Biochemist: The target is a DUF6922 domain-containing protein from Bacteroidota: MKLTKFSNHLFWDVNRDQLDLEKDKSFIIHRVLTYGLWQDWLLIRDYFGVDDIAQTAMKFKELDSKSLAFISAVSETDVHKFRCYITKQSVPKHWNF

The starting antibody Fv, with heavy chain (HC) and light chain (LC) each numbered sequentially, is: VH: QVQLQESGPGLVKPSQTLSLTCTVSGYSITSGGSWNWIRQHPGKGLEWIGYIYYSGSTSYNPSLKSRVTISRDTSKNQFSLKLSSVTAADTAVYYCARIEADGDYWGQGTLVTVSS VL: DVVMTQSPLSLPVTLGQPASISCRSSQSVPTFGGIAELEWFQQRPGQSPRLLIYGTSYRASGVPDRFSGSGSGTDFTLKISRVEAEDVGVYYCYQRRIGRQTFGQGTKLEIK

The two are predicted to dock like this:
Amino acid sequence: MKLTKFSNHLFWDVNRDQLDLEKDKSFIIHRVLTYGLWQDWLLIRDYFGVDDIAQTAMKFKELDSKSLAFISAVSETDVHKFRCYITKQSVPKHWNF
Amino acid sequence: QVQLQESGPGLVKPSQTLSLTCTVSGYSITSGGSWNWIRQHPGKGLEWIGYIYYSGSTSYNPSLKSRVTISRDTSKNQFSLKLSSVTAADTAVYYCARIEADGDYWGQGTLVTVSS
Amino acid sequence: DVVMTQSPLSLPVTLGQPASISCRSSQSVPTFGGIAELEWFQQRPGQSPRLLIYGTSYRASGVPDRFSGSGSGTDFTLKISRVEAEDVGVYYCYQRRIGRQTFGQGTKLEIK
Repeated sequence: MKLTKFSNHLFWDVNRDQLDLEKDKSFIIHRVLTYGLWQDWLLIRDYFGVDDIAQTAMKFKELDSKSLAFISAVSETDVHKFRCYITKQSVPKHWNF
Repeated sequence: QVQLQESGPGLVKPSQTLSLTCTVSGYSITSGGSWNWIRQHPGKGLEWIGYIYYSGSTSYNPSLKSRVTISRDTSKNQFSLKLSSVTAADTAVYYCARIEADGDYWGQGTLVTVSS
Repeated sequence: DVVMTQSPLSLPVTLGQPASISCRSSQSVPTFGGIAELEWFQQRPGQSPRLLIYGTSYRASGVPDRFSGSGSGTDFTLKISRVEAEDVGVYYCYQRRIGRQTFGQGTKLEIK
């Protein structure tokens, strides 16, 4: 699979030619889950597989609630196993800077 | 072109282990995707048994999980199914498959009969 | 467990007429970008299954445009606008939750 197949908006801040699917796996998965279109999801789903994506995403420090709910549901992984879920439960809502 | 072909005994005695192998050509089983076993009972529909991922991770149908092992031999580009303690209820056509969004690849299927 | 229920299970159709097959999931099908991961497979007599529709409504490669899919949540539909003789076979809906991949019971399409 070539990185040129991903939507252009995913990698606005990096040189796409320097990304590697295996070396930069965590970064690519996070971008697709957060900002990807359906086609981008299919690319990582078909290449890495849902198990591998979920194991990677469990380690994310931050992931929005919609993306978390999706990967938890499709992988049949309890939301409580995700690092980002634990972080959200402990952060005060009124924290402003 | 990608091809999958099932092989193994067509007749298995009750209480024994059903063992099937899928030989893959035209694609490396370590290059991506999920490698599935699916069966179809006579006159009935399809039942997903489980898969092995390109990484080696496995997932199994909960109703079969206690009796199923899926493994691979990357040097032969093969993945295999073992189903233990079989009964007549395990008589089915067994397919190996790689299912992807832009296309899917299935073996031709092999009938396994469980009978004395 | 996720149960996929198809209706009807037997569908006799006159050549050239439309056909419609329903699939209901016991749980809501996960969505990404508003698109549910619901698939349809076709199995012609004596053949292996093949992917027909993915993501609820996207046709797989080589599938004629007379096939269309729709639906959301728990309710999904496969439609054939004009049935042809080659469409005879069994149609299955399928959901992809890991460890719970589940086919519907199948709908046998026959020509009257």

Structural biologist: All structures and binding outcomes here are computed predictions, not assay measurements.

Biochemist: Should HC Y54N and S55T with LC P30I and R97K be considered a gain-of-binding candidate?

Structural biologist: No, it is predicted to lose binding heavily. In the parent sequence, HC Y54 in CDR-H2 rests against target F48, while HC S55 grazes target D52. LC P30 in CDR-L1 nestles against target F70, A73 and V74, and LC R97 in CDR-L3 forms a salt bridge with target E76. The candidate has no reliable pose, so I cannot assign blame.

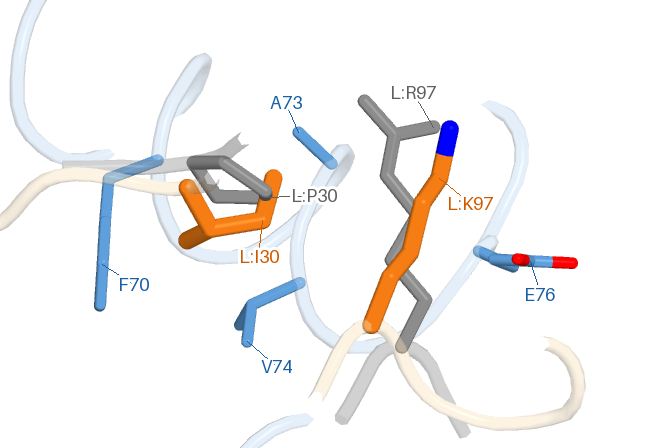
LC P30I and R97K near target F70, A73, V74 and E76, with old side chains gray, new ones orange and target residues blue. Dashes in these pictures mark polar contacts in a single prediction; the description keeps to bonds found in a majority of the models.

Biochemist: Does combining HC G33W, Y53S and Y54I with LC R97W help or hurt?

Structural biologist: It hurts predicted binding badly. HC G33 in CDR-H1 normally makes a backbone hydrogen bond with target D46, and HC Y53 lies against target G49 and D51 while hydrogen bonding to the V50 backbone. Stripping both CDR-H2 rings and adding bulky tryptophans could spoil the fit, but no trustworthy pose emerges to confirm that.

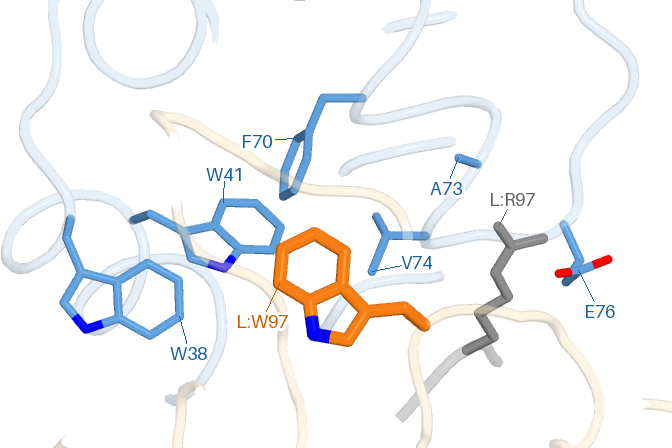
LC R97W laid onto the earlier design's pose, near target F70, A73, V74 and E76.

Biochemist: Summarise the binding consequence of HC G32Y and Y51R with LC P30I and Y54F.

Structural biologist: Greatly reduced predicted binding. In the parent sequence, HC G32 skims target D46 and Y47, HC Y51 has no stable contact, and framework residue LC Y54 meets target L42. Again the pose is uncertain. LC P30I recurs, and proline's rigidity may matter, but the mutation never appears alone.

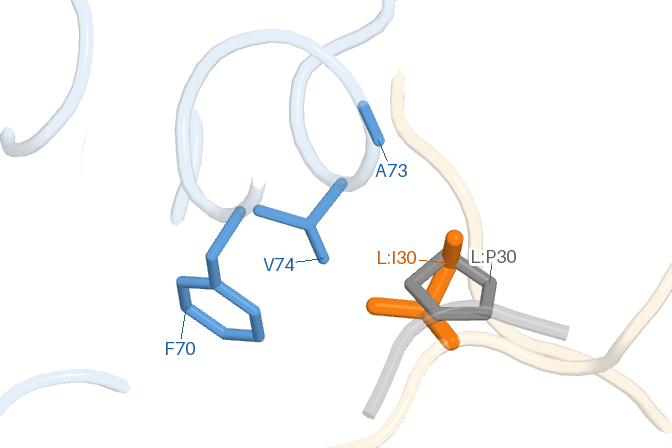
LC P30I beside target F70, A73 and V74.

Biochemist: Do HC E100D and D102Y with LC I98G and G99K make this a better binder?

Structural biologist: Yes, in the prediction they do. In CDR-H3, HC Y102 reaches target L42, which the aspartate did not, while HC D100 remains near the like-charged target D46. In CDR-L3, LC G98 gives up isoleucine's contacts with target D51, S75 and E76 but keeps the backbone bond to V74. LC K99 brings positive charge to the edge of target D51 and E76.

Elsewhere, LC E39 gains a salt bridge to target R45, and HC Y54 a hydrogen bond to target E22. Better hydrophobic cover and charge matching plausibly contribute. All four mutations enter the parent sequence.

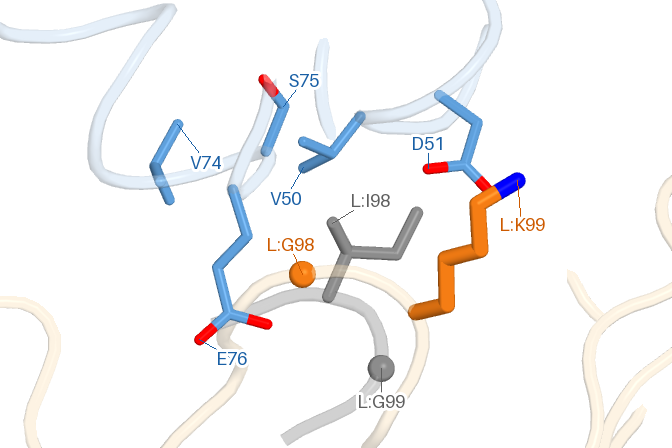
LC I98G and G99K near target D51, V74, S75 and E76.

Biochemist: Estimate whether HC S57R improves, impairs or maintains binding.

Structural biologist: It likely maintains predicted binding. This CDR-H2 serine has no lasting contact, and arginine only brushes target D51, D52 and Q55. The charge suits that acidic patch, but perhaps the contact is too loose to count. The parent sequence stays.

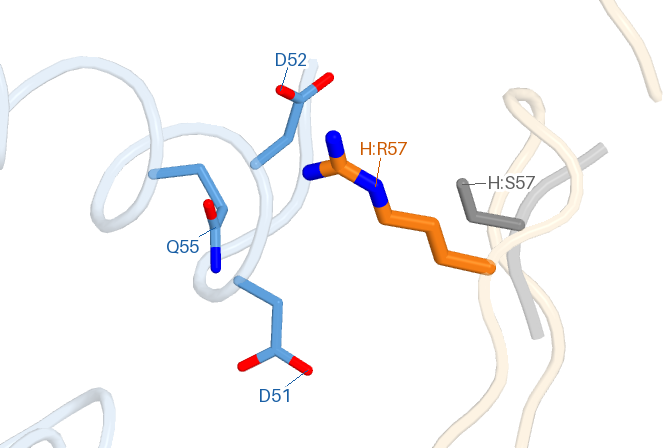
HC S57R near target D51, D52 and Q55.

Biochemist: Is LC R97N expected to be affinity-enhancing or affinity-reducing?

Structural biologist: It is expected to be reducing. Arginine lies along target E76, whereas the shorter, neutral asparagine just skims target V74. LC P30 also loses target A73, and HC G33 its backbone bond to target Y47. I infer that arginine's reach and charge help seat the loop, so it stays.

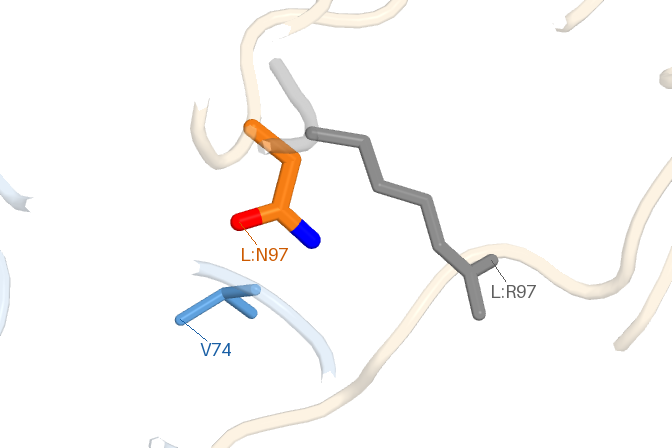
LC R97N near target V74, with the old binder laid onto the new pose.

Biochemist: Should LC Y58F be considered a gain-of-binding mutation?

Structural biologist: No, predicted binding is neutral. Either ring at this CDR-L2 position leans on target W38, suggesting that the hydroxyl contributes little. Tyrosine is retained.

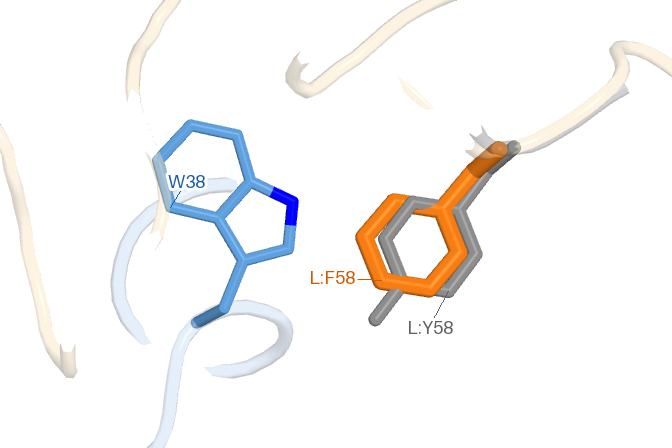
LC Y58F against target W38.

Biochemist: Does HC Y51F with LC E37V, R96S and R100L help or hurt?

Structural biologist: It hurts severely in the prediction. LC E37 in CDR-L1 normally hydrogen bonds to target W41 and pairs with target R45, which valine cannot do. In CDR-L3, LC R96 sits against that same R45 despite their like charges, and LC R100 pairs with target E76. HC Y51 only grazes target D51. Lost charge pairing is a plausible cause, though there is no dependable pose to inspect.

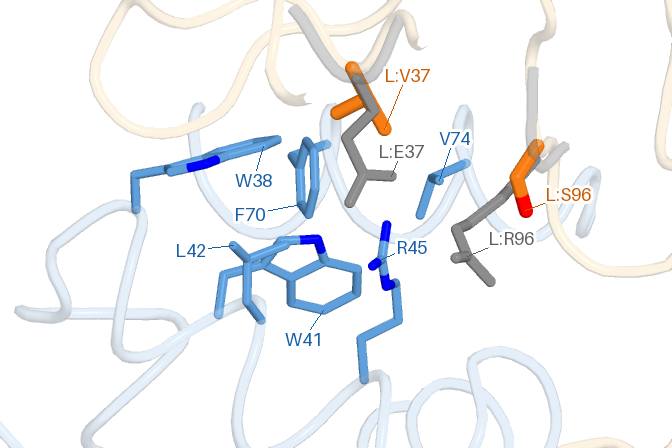
LC E37V and R96S near target W38, W41 and R45.

Biochemist: Summarise the binding consequence of HC D100P with LC T31V, E37F and R100S.

Structural biologist: Sharply reduced predicted binding, with no settled pose. Proline removes the acid beside target D46 but may distort CDR-H3, and LC T31 has only a glancing contact with target F70. Once more, LC E37 and R100 lose the charges behind their salt bridges, so this candidate cannot separate their roles.

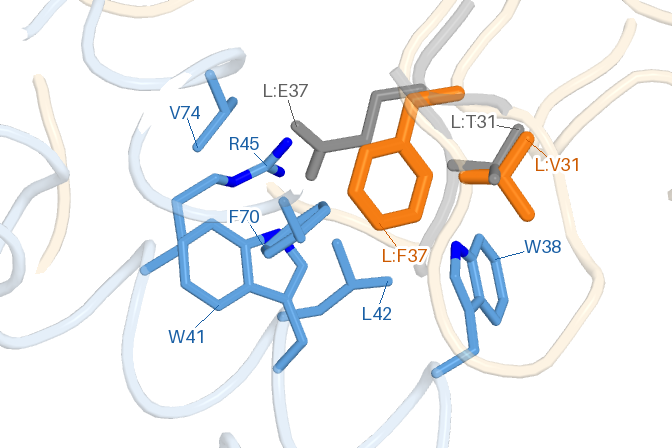
LC E37F and T31V near target W41, R45 and F70.

Biochemist: Do HC S31K and G32L with LC F32L and Y58F make a better binder?

Structural biologist: No, a much worse one by prediction. The LC F32 ring in CDR-L1 fits among target L33, G36, L37, W38, W41 and F70. Leucine keeps the aromatic neighbours and picks up target S67, but loses L33, G36 and L37. HC K31 makes no stable contact, and HC L32 presses against target D46 and Y47 while HC G33 loses its backbone bond to Y47. LC Y58F is neutral alone, so I suspect an underfilled pocket or a disturbed CDR-H1.

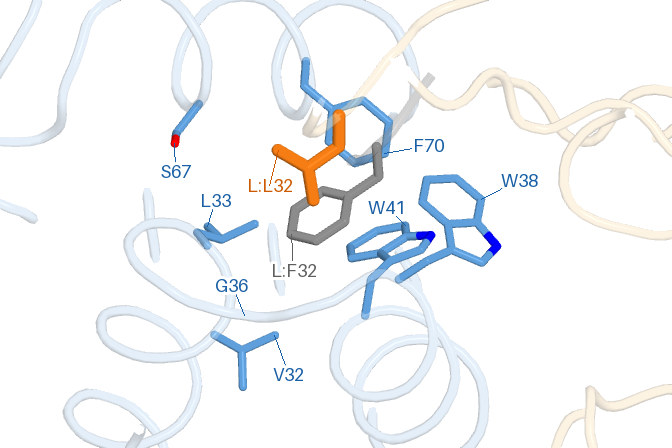
LC F32L among target L33, G36, W38, W41, S67 and F70.

Biochemist: Estimate whether HC Y53W, S57R and S59G with LC T31A improve, impair or maintain binding.

Structural biologist: They likely improve predicted binding. HC W53 extends tyrosine's contact with target F48 and G49 across D46 and Y47. HC R57 now lies against target D51, which HC G59 no longer brushes, and HC Y51 gains a hydrogen bond to it. LC A31 still grazes target F70. Since HC S57R is neutral alone, the broader ring is an attractive explanation, though the mutations may cooperate. All four join the parent sequence.

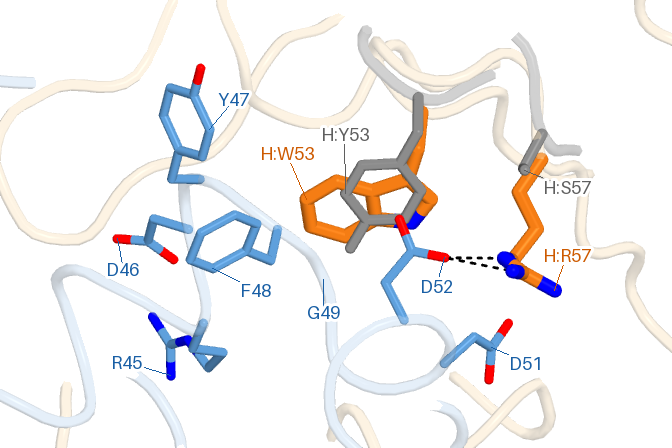
HC Y53W and S57R beside target D46, Y47, F48, G49 and D51.

Biochemist: Is LC R100S expected to be affinity-enhancing or affinity-reducing?

Structural biologist: It is expected to be neither. Serine loses the contact and salt bridge with target E76, but LC R97 takes over the charge pairing, which may compensate. The parent sequence keeps arginine.

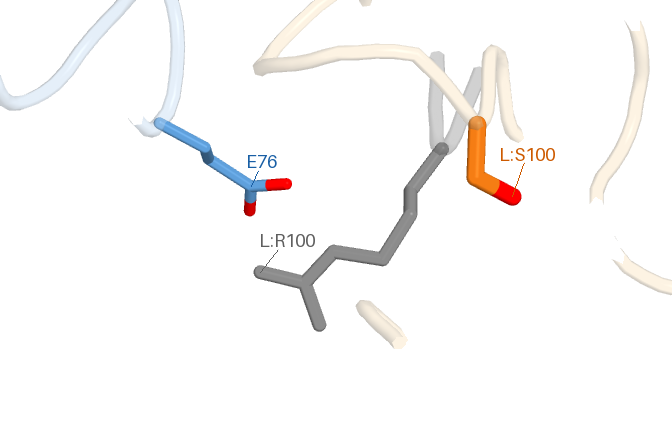
LC R100S near target E76.

Biochemist: Should HC S31Y, Y51R and A101L with LC R100I be considered a gain-of-binding candidate?

Structural biologist: No, it is predicted to lose a great deal of binding. HC L101 in CDR-H3 keeps alanine's contact with target L42 and backbone bond to D46, and adds L43. But HC Y31 finds no steady partner, HC R51 loses the hydrogen bond to target D51, and LC I100 leaves target E76. Salt bridges from LC E39 to target R45 and LC K99 to target D51 also vanish, though HC R57 and LC R97 gain their own. With LC R100S tolerated, the HC mutations look more suspect.

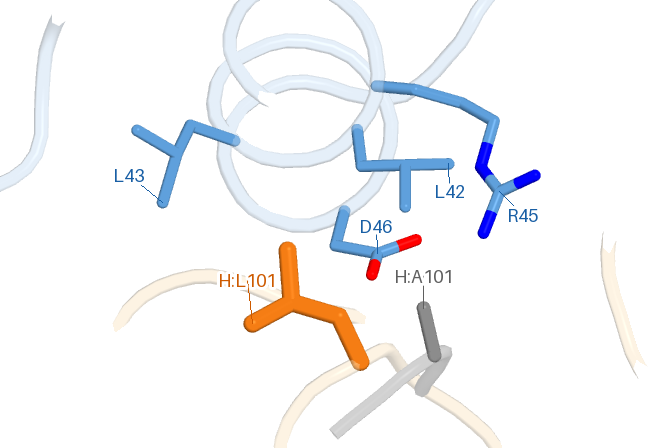
HC A101L near target L42, L43, R45 and D46.

Biochemist: Does HC G33E, W53V and S55R with LC R96W help or hurt?

Structural biologist: It hurts predicted binding. HC E33 loses glycine's backbone bonds to target D46 and Y47, and HC V53 no longer covers Y47 and F48. HC R55 reaches those aromatics and pairs with target E22, but HC Y54 loses its hold on E22 and F48. LC W96 removes a like-charge pairing with target R45 and adds contacts with W41 and V50. Apparently the gains do not repay the losses.

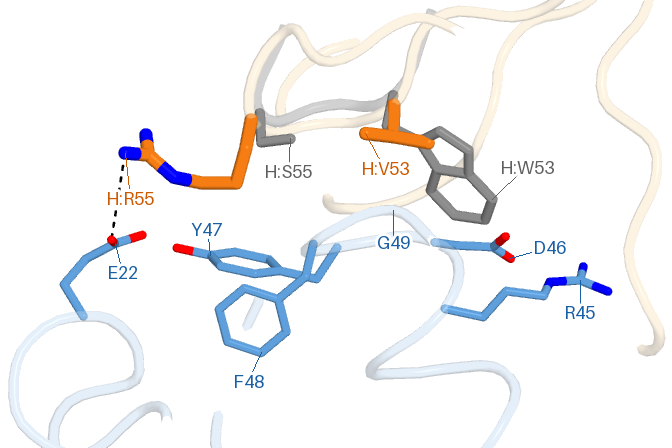
HC W53V and S55R near target E22, D46, Y47 and F48, with the old binder laid onto the new pose.

Biochemist: Summarise the binding consequence of HC S34G.

Structural biologist: Enhanced predicted binding. Both serine and glycine at this CDR-H1 position merely skim target D46. Elsewhere, HC Y54 settles against target E22, and LC R97 loses a hydrogen bond to the target A73 backbone. The contacts do not really explain the gain, although glycine may let the loop relax. It enters the parent sequence.

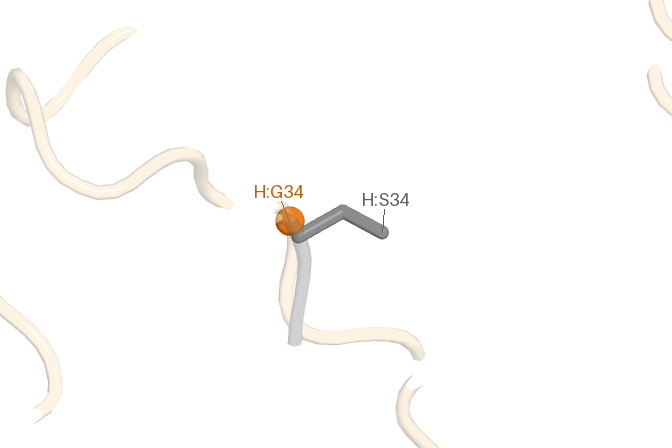
HC S34G, with no target residue close enough to be drawn.

Biochemist: Does HC G34S with LC E37G, Y58M and R100F make a better binder?

Structural biologist: No, a far worse one in the prediction. HC G34S reverses the previous gain. LC G37 loses the hydrogen bond to target W41 and the salt bridge to R45, leaving only a faint touch on W38. LC M58 still meets target W38, while LC F100 abandons target E76. Every candidate replacing LC E37 so far fares very poorly, suggesting it matters, though other mutations always accompany it.

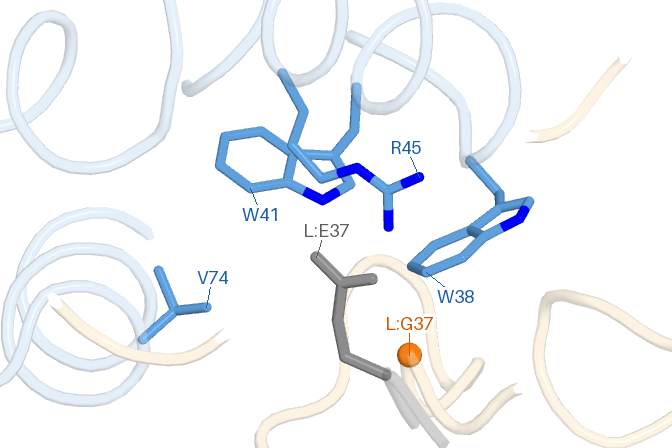
LC E37G near target W38, W41 and R45.

Biochemist: Estimate whether HC G33R with LC A36Y, E39M and G98F improves, impairs or maintains binding.

Structural biologist: It likely impairs predicted binding. HC R33 keeps the backbone bond to target Y47 and leans against that residue. In CDR-L1, LC Y36 loses alanine's slight touch on target W38, and LC M39 forfeits the salt bridge to target R45. LC F98 meets target D51 and S75 but loses the backbone bond to V74, while LC P30 slips from target F70 and A73. The added bulk may displace the LC loops.

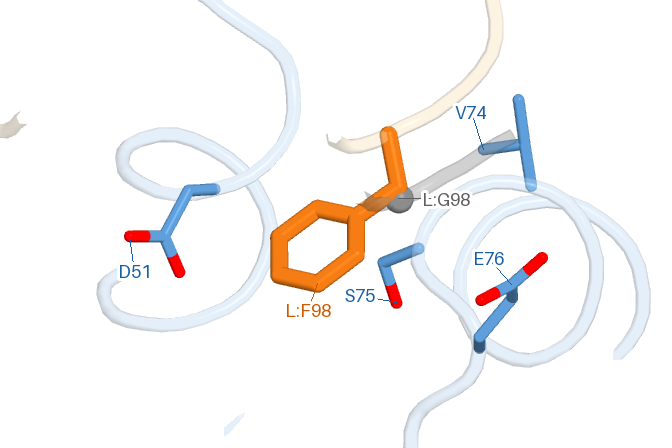
LC G98F near target D51, V74, S75 and E76.

Biochemist: Which design is best overall?

Structural biologist: The parent sequence carrying HC S34G, Y53W, S57R, S59G, E100D and D102Y with LC T31A, I98G and G99K. It has a confidently modelled interface and is predicted to bind far better than the starting antibody.

Its sequence is: VH: QVQLQESGPGLVKPSQTLSLTCTVSGYSITSGGGWNWIRQHPGKGLEWIGYIWYSGRTGYNPSLKSRVTISRDTSKNQFSLKLSSVTAADTAVYYCARIDAYGDYWGQGTLVTVSS VL: DVVMTQSPLSLPVTLGQPASISCRSSQSVPAFGGIAELEWFQQRPGQSPRLLIYGTSYRASGVPDRFSGSGSGTDFTLKISRVEAEDVGVYYCYQRRGKRQTFGQGTKLEIK

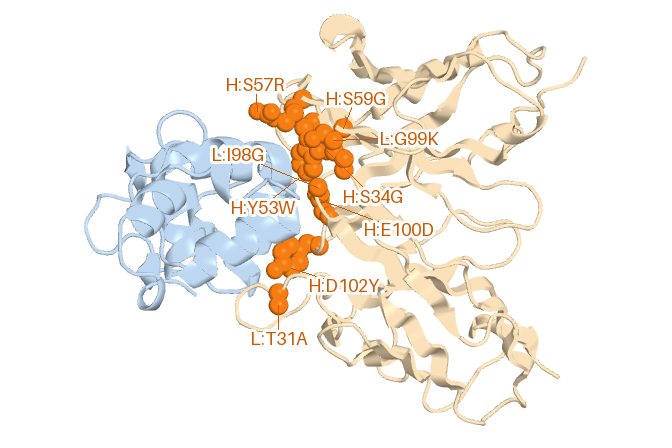
The whole final complex, with the target pale blue, the binder pale orange and side chains that differ from the start as orange spheres.

Biochemist: What does this target want from a binder?

Structural biologist: The predictions favor aromatic cover for its helical surface: LC F32 among target W38, W41 and F70, HC Y102 on target L42, and HC W53 and Y54 over target Y47 and F48. Either tyrosine or phenylalanine serves at LC 58, and LC P30 fits against target F70, A73 and V74.

They also favor matched charges: LC E37 and E39 for target R45, HC R57 and LC K99 for target D51 and D52, and LC R97 beside target E76, where LC R100 is more dispensable. Glycine suits HC 34, and the best design keeps it at HC 33 and LC 98, whose backbones bond to the target.

They argue against shortening LC R97 to asparagine. More tentatively, because these mutations come in groups, avoid removing the LC acids, shrinking LC F32 or HC W53, or crowding the glycines that bond to the target.